Designing a minibinder for an archaeal DUF4258 protein

A tyrosine sits on a strand of this target, just before the chain passes through a short loop and into a helix rich in lysine. Strands, loop and helix together form the site for a 91-residue minibinder. The target is a DUF4258 domain-containing protein from a Candidatus Woesearchaeota archaeon, and the sequence here may be just one domain of it. Every structure and outcome below is computed, and none has been measured.

The target: MKFSNIIIEDKIKEKILTKHRVEAEEIKRVLLSNPLVLRAKYERYMAIGKDEIYLTIIFESKKDITSIITAYHSSEAQIKLYKKKKF

The starting binder: NLGLSPELKKLIIEFLEDLLKAVESNTASDEEYQGYAAVMIGIAMDPEDHDKAFRKVDKVVVLLIDYMDDPSKKEKLIKAIKKLLKEVKAD

Modelled complex:
């Protein structure tokens, strides 16, 4: 999946930074790094990737727009999924 | 006590029961098992709000991935699913 129009609303950006210690620049770098993308319930997607650390990004994708819902440091299961699919 | 809302409790139970059926009947593809792993995120929309529940579901997903690589892990996975189902239903 290609990510050309990434939108992170200011409220969501602040929540992710304060609750999860993840910066918007890290989110963008991970999305551009060819992450593992999985489809979840309710028209949501999960991207798992590594910049300096493993991040999981939850987003919606409609009409060429990627809207970030949340992002956090990846769990053990998510890292295992990434390694299994990327290798 | 996992602190689950009624809606989240129902979703976790449905997820675990569907996964248990698939594992016991050996009817799921690798893609379907990966779909079960992805559902964990849709259940716990913000893991910091339900950290304990998220971690327990995450551990079951780790065992599912181990089972996909090693079919001898089937009974370990089934036991873990049943244990978590019991805990969630008692919540």
């Amino acid at each position: 999946m290609k990510f050309s129009n990434i939108i992170i609303e200011d409220k969501i950006k602040e929540k992710i930074l304060t609750k999860h210690r993840v910066e918007a620049e890290e989110i963008k770098r991970v999305l551009l790094s060819n992450p593992l993308v999985l489809r979840a319930k309710y028209e949501r997607y999960m991207a798992i990737g590594k910049d300096e650390i493993y991040l999981t990004i939850i987003f919606e994708s409609k009409k060429d727009i990627t809207s970030i819902i949340t992002a956090y440091h990846s769990s053990e299961a998510q890292i295992k999924l990434y390694k299994k699919k990327k290798f | 006590n996992l602190g689950l809302s009624p809606e989240l409790k129902k979703l976790i139970i449905e997820f675990l029961e569907d996964l248990l059926k698939a594992v016991e009947s050996n009817t799921a593809s690798d893609e379907e098992y990966q779909g079960y792993a992805a559902v964990m995120i849709g259940i716990a929309m913000d893991p910091e709000d339900h950290d304990k529940a998220f971690r327990k579901v995450d551990k079951v997903v780790v065992l599912l991935i181990d089972y996909m690589d090693d079919p001898s892990k089937k009974e370990k996975l089934i036991k873990a699913i049943k244990k978590l189902l019991k805990e969630v239903k008692a919540d």

In the starting model, the binder's second helix rests against the target's strands at Leu38, Arg44, Met46 and Ile58. Its third helix runs along the target from Ser75 to Lys84, and the loop between the two helices reaches the target's Lys15, Lys19, His20 and Tyr72. Each round makes one or more swaps in the best design so far and is compared with it.

1. What happens when the binder's Asp58 changes to Thr? The result is a predicted loss. On the third helix, Asp58 hydrogen bonds to the target's Ser75 and to the backbone of Ala77, and also rests against Ala77. With Thr, the binder cannot be placed with confidence. A carboxylate suits the start of a helix, where backbone NH groups lack partners, and the shorter, neutral Thr is probably a poor substitute.

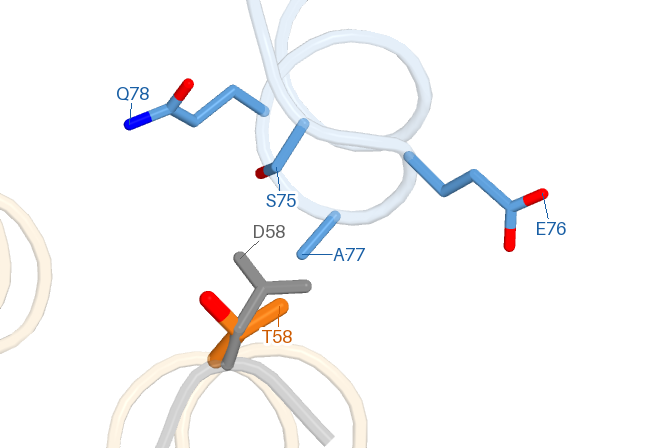
Asp58 to Thr beside the target's Ser75, Glu76, Ala77 and Gln78, with the old side chain gray, the new one orange and target residues blue. In every panel, a dashed line is a polar contact in that particular model; a bond that most other predictions lack is treated as absent in the text.

2. How does Asp49 to Glu, in the binder's loop, compare? It ranks about the same and is not kept. Asp49 forms a salt bridge with the target's Lys19, while the longer Glu finds no lasting partner. That bridge appears to contribute little.

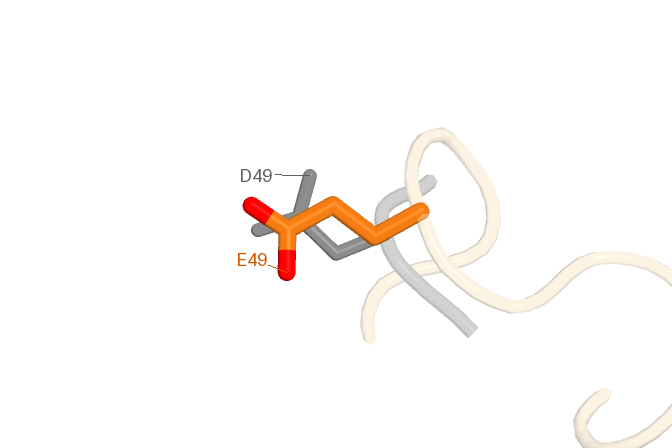
Asp49 to Glu, with the old binder overlaid on the new pose and no target residue near enough to draw.

3. What comes of pairing Ile41 to Met with Val62 to Pro? The pair is computed to be unfavorable. The binder's Ile41 lies against the target's Met46 and Ile58, and its Val62 against Glu76, Ala77 and Lys80. The variant has no reliable pose. Proline inside the third helix is a natural suspect because it breaks backbone hydrogen bonding, but the two effects cannot be separated.

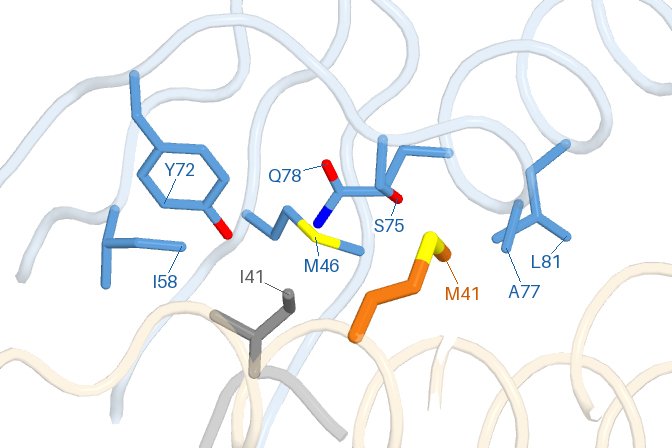
Ile41 to Met, overlaid on the earlier pose, among target residues including Met46, Ile58 and Tyr72.

4. And if Phe54 goes to Val while Asp58 goes to Tyr? This design ranks lower, and its placement is uncertain. The binder's Phe54 normally leans on the target's Ser75. Val removes that ring, while Tyr puts a bulky one where the carboxylate made its hydrogen bonds. Either change could be responsible.

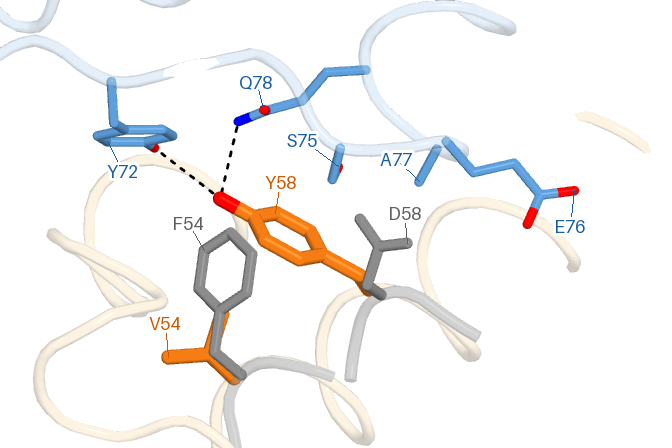
Phe54 to Val and Asp58 to Tyr near the target's Tyr72 and Ser75 through Gln78.

5. Where does Asp58 to Ala leave the binder? With a predicted loss, and no dependable model of the complex. Ala is small and comfortable in a helix, so crowding is an unlikely cause. Its side chain cannot hydrogen bond to the target's Ser75 or the Ala77 backbone, which suggests that those polar contacts matter in their own right.

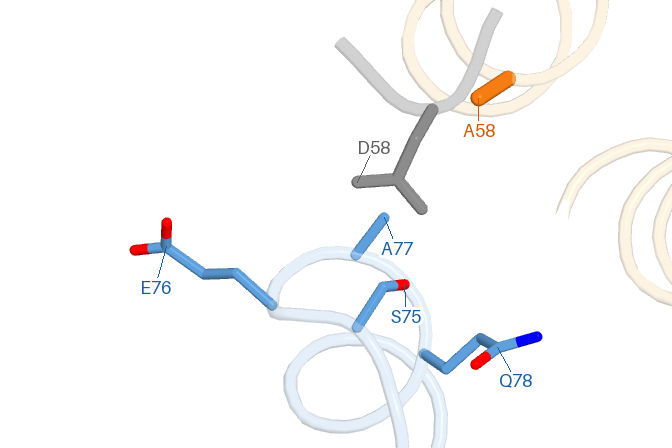
Asp58 to Ala beside the target's Ser75, Glu76, Ala77 and Gln78.

6. How does Phe54 to Glu fare? It is computed to be unfavorable, so the starting binder remains the best design so far. A flexible acid replaces the ring that lay against the target's Ser75, and the pose becomes doubtful. The position probably needs nonpolar surface, whether for the target or for the binder's own fold.

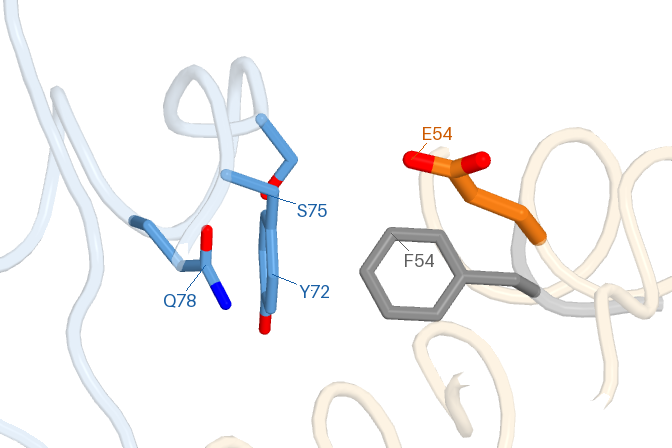
Phe54 to Glu, overlaid on the earlier pose, near the target's Tyr72, Ser75 and Gln78.

7. What does Ala44 to Gln do on the second helix? It brings a predicted gain and becomes the best design so far. Ala makes no consistent contact, whereas the longer Gln hydrogen bonds to the target's Arg44. The binder's Ile41 also picks up the target's Ala40, and Phe54 meets Tyr72, although Gln34 gives up its hydrogen bond to Lys85. The added reach and closer packing plausibly outweigh that cost.

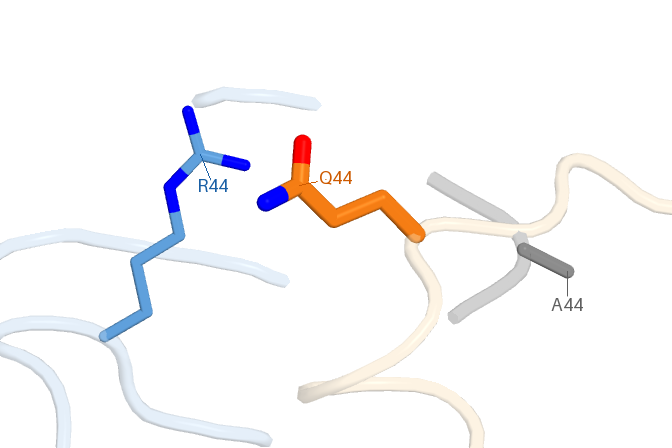
The binder's Ala44 to Gln next to the target's Arg44.

8. With Gln44 carried forward, what is the effect of Asp69 to Ser? The variant ranks lower. On the binder's third helix, Asp69 forms a salt bridge with the target's Lys84. Ser still hydrogen bonds to that lysine but offers no opposing charge, which may explain the drop. The bond from Gln44 to the target's Arg44 disappears as well.

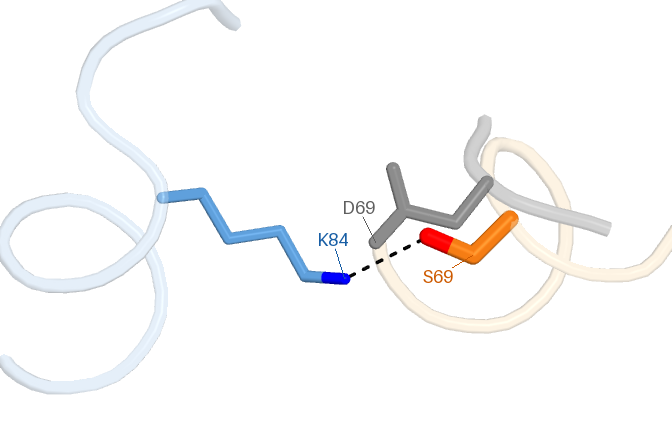
Asp69 to Ser facing the target's Lys84.

9. What follows from Phe54 to Trp together with Asp58 to Phe? A large predicted loss follows, with no trustworthy pose. In the best design so far, Phe54 lies against the target's Tyr72 and Ser75, and Asp58 hydrogen bonds to Ser75 and the backbone of Glu76 and Ala77. The pair adds bulk at neighboring turns of the helix and removes the carboxylate, and this round alone cannot divide the blame.

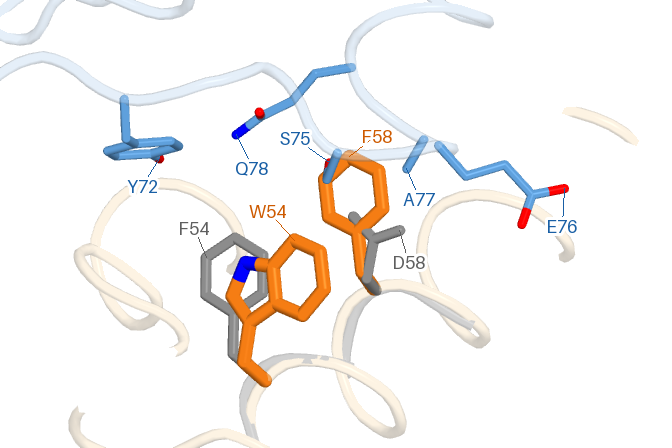
Phe54 to Trp and Asp58 to Phe, overlaid on the earlier pose, by the target's Tyr72 and Ser75 through Gln78.

10. How does His50 to Leu, in the binder's loop, turn out? It is computed to be unfavorable. Neither residue keeps contact with the target, yet the pose shifts. The binder's Ile41 trades the target's Ala40 for Gln78, Met45 meets Arg44, and Glu48 pairs with Lys15, while Gln44 loses Arg44 and Asp46 loses Lys19. The effect seems indirect, perhaps through the shape of the loop.

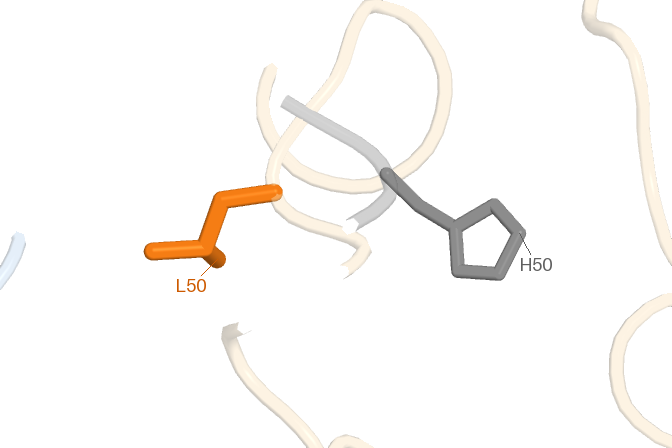
His50 to Leu, with no target residue near enough to draw.

11. What about Pro47 to Phe, in the same loop? It ranks far lower. Pro47 sits against the target's Tyr72, and with Phe the prediction no longer settles on a convincing pose. Aromatic rings can pack well together, but in this arrangement the larger side chain may simply lack room.

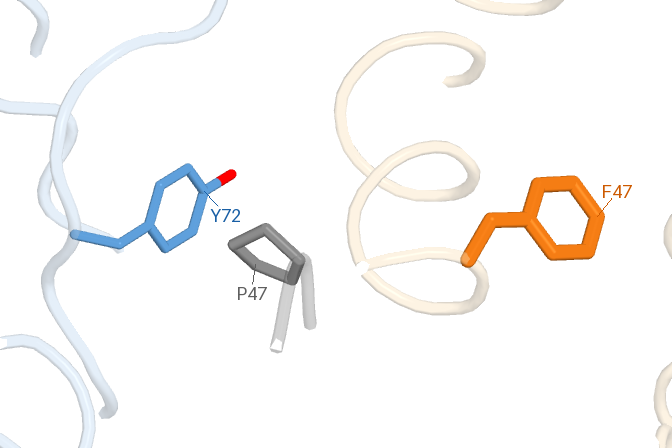
Pro47 to Phe, overlaid on the earlier pose, beside the target's Tyr72.

12. What does Phe54 to Trp do on its own? It gives a predicted loss. Trp touches the target's Tyr72 and Ser75 just as Phe does, so the contacts do not explain the result. The loss is smaller than in round 9 and the pose survives, which suggests that replacing Asp58 added to the damage there.

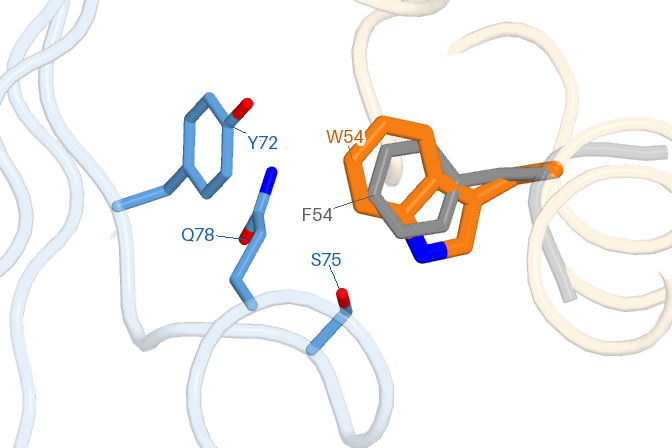
Phe54 to Trp near the target's Tyr72, Ser75 and Gln78.

13. How does the binder respond to Asp58 to Pro? The swap is computed to be strongly unfavorable, and no clear pose emerges. Like the other replacements here, Pro gives up the carboxylate that meets the target's Ser75 and the backbone of Glu76 and Ala77. It probably distorts the binder's third helix too.

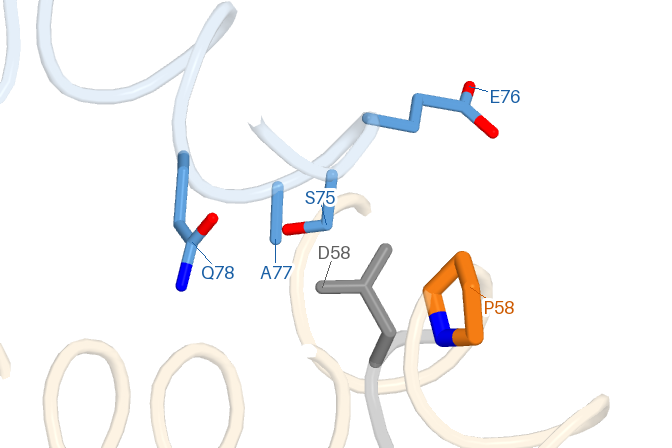
Asp58 to Pro, overlaid on the earlier pose, beside the target's Ser75 through Gln78.

14. What is the outcome of Val62 to Ala? The design ranks lower. Val62 fits against the target's Glu76, Ala77 and Lys80, while Ala only grazes the last two. Elsewhere, the binder's Val39 reaches the target's Lys41, and Ile41 moves from Ala40 to Gln78. The smaller side chain probably leaves the two helices less snugly packed.

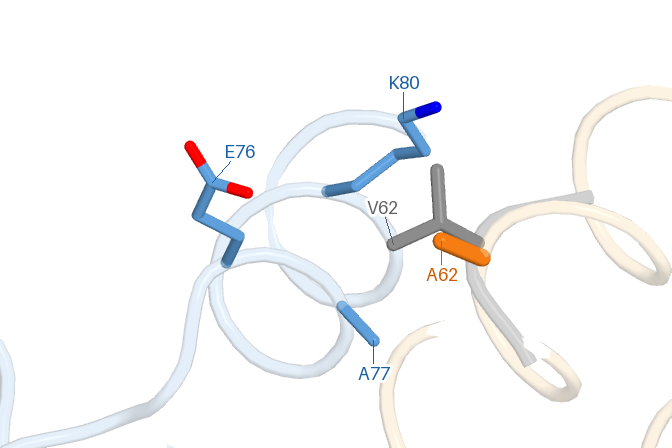
Val62 to Ala opposite the target's Glu76, Ala77 and Lys80.

15. Where does Asp69 to Leu come out? It is a predicted loss, leaving the round 7 binder as the best design so far. Leu lies along the target's Lys84 but cannot form the salt bridge. Since neither Ser's hydrogen bond nor Leu's packing matches Asp, the negative charge is likely what counts.

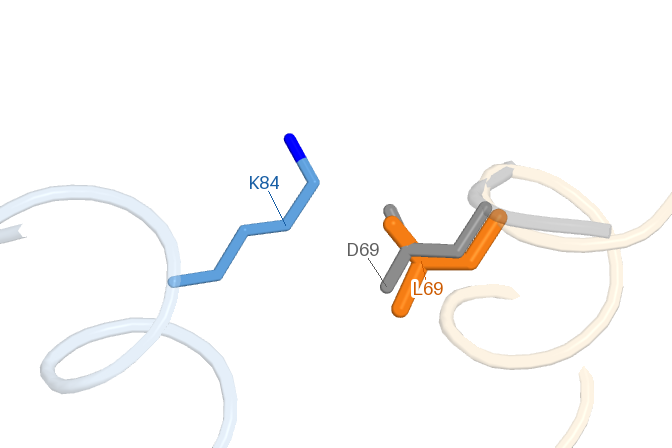
Asp69 to Leu facing the target's Lys84.

16. What happens with Tyr36 to Phe and Gly42 to Ala, both on the second helix? Together they give a large predicted gain and become the best design so far. Tyr36 has no regular contact, but in a shifted pose Phe36 nestles against the target's Ala77 and Gln78. The binder's Tyr33 now meets Leu38 and Leu81, and Asp30 forms a salt bridge with Lys85. In exchange, the binder's Ala38 leaves the target's Leu38, and Ile41 leaves Ala40 and Met46. Dropping the hydroxyl may make the ring easier to bury, while Ala42, which like Gly stays clear of the target, may steady the helix. Neither swap is tested alone, so the credit belongs to the pair.

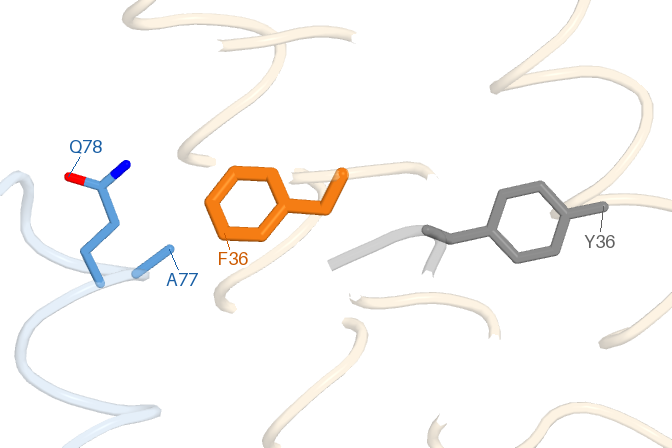
Tyr36 to Phe beside the target's Ala77 and Gln78.

17. With that pair carried forward, how does Pro47 to Asp compare? The ranking is essentially unchanged, and Pro stays. In the shifted pose, Pro47 no longer holds a contact with the target, and Asp makes none either. That may be why this swap is tolerated when Phe, tried in the earlier pose, was not.

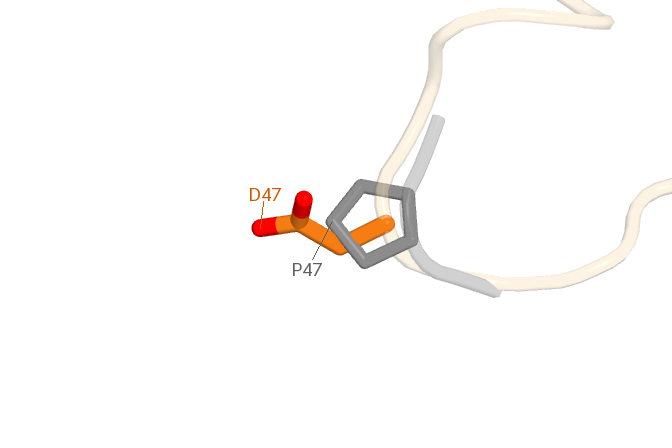
Pro47 to Asp, with no target residue near enough to draw.

18. What does Ala37 to Val do? It ranks far lower and is dropped. On the second helix, Ala37 tucks against the target's Leu38 and Met46. Val keeps both and adds Ala40, but the binder's Tyr33 loses its contact with Leu38. The branched side chain probably wedges into a space sized for a methyl group, and it is also less at home in a helix.

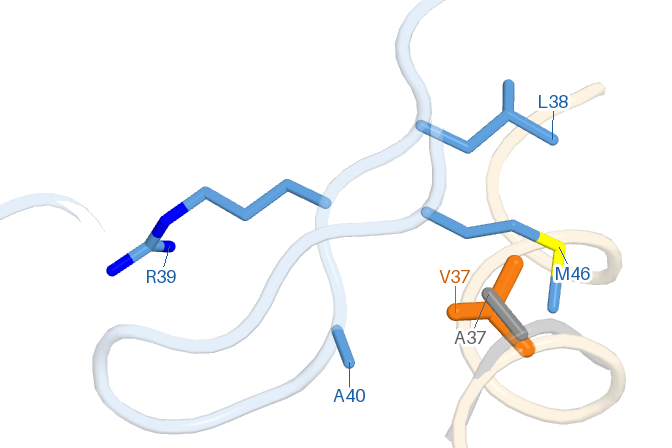
Ala37 to Val among the target's Leu38, Arg39, Ala40 and Met46.

The best design overall comes from round 16. It carries Tyr36 to Phe, Gly42 to Ala and Ala44 to Gln, ranks far higher than the start, and has a confidently predicted interface.

Its sequence: NLGLSPELKKLIIEFLEDLLKAVESNTASDEEYQGFAAVMIAIQMDPEDHDKAFRKVDKVVVLLIDYMDDPSKKEKLIKAIKKLLKEVKAD

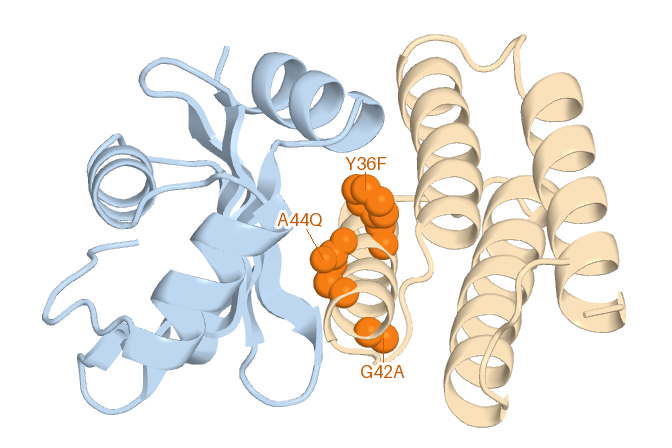
The final complex, with the target pale blue, the binder pale orange and the side chains that differ from the start as orange spheres.

So what does this target want from a binder? Along the binder's third helix, the predictions favor Asp58, whose carboxylate meets the target's Ser75 and the backbone at the start of the following helix. They also favor Phe54 against Tyr72 and Ser75, a side chain with the bulk of Val at position 62, and an acid at position 69 for Lys84. Val61, Ile65 and the salt bridge from Asp66 to Lys80 complete that face in the model, though none is tested.

On the second helix, the predictions favor Phe36 and Ala42 as a pair, with the ring against the target's Ala77 and Gln78, and a small Ala37 against Leu38 and Met46. Gln is preferred to Ala at position 44, where in the final model it rests on the target's Ile58 and Tyr72 in place of its earlier hydrogen bond. The binder's Tyr33, Ile41 and Met45 add packing across the strands, and Asp30 pairs with Lys85.

The predictions argue against replacing Asp58, neutralizing Asp69, shrinking Val62, enlarging Ala37, or putting Glu or Trp at position 54. Proline in the third helix fares poorly wherever it is tried. In the loop, the acidic swaps at positions 47 and 49 make little difference, while the hydrophobic ones, Phe47 and Leu50, are computed to be unfavorable in the pose where they are tested.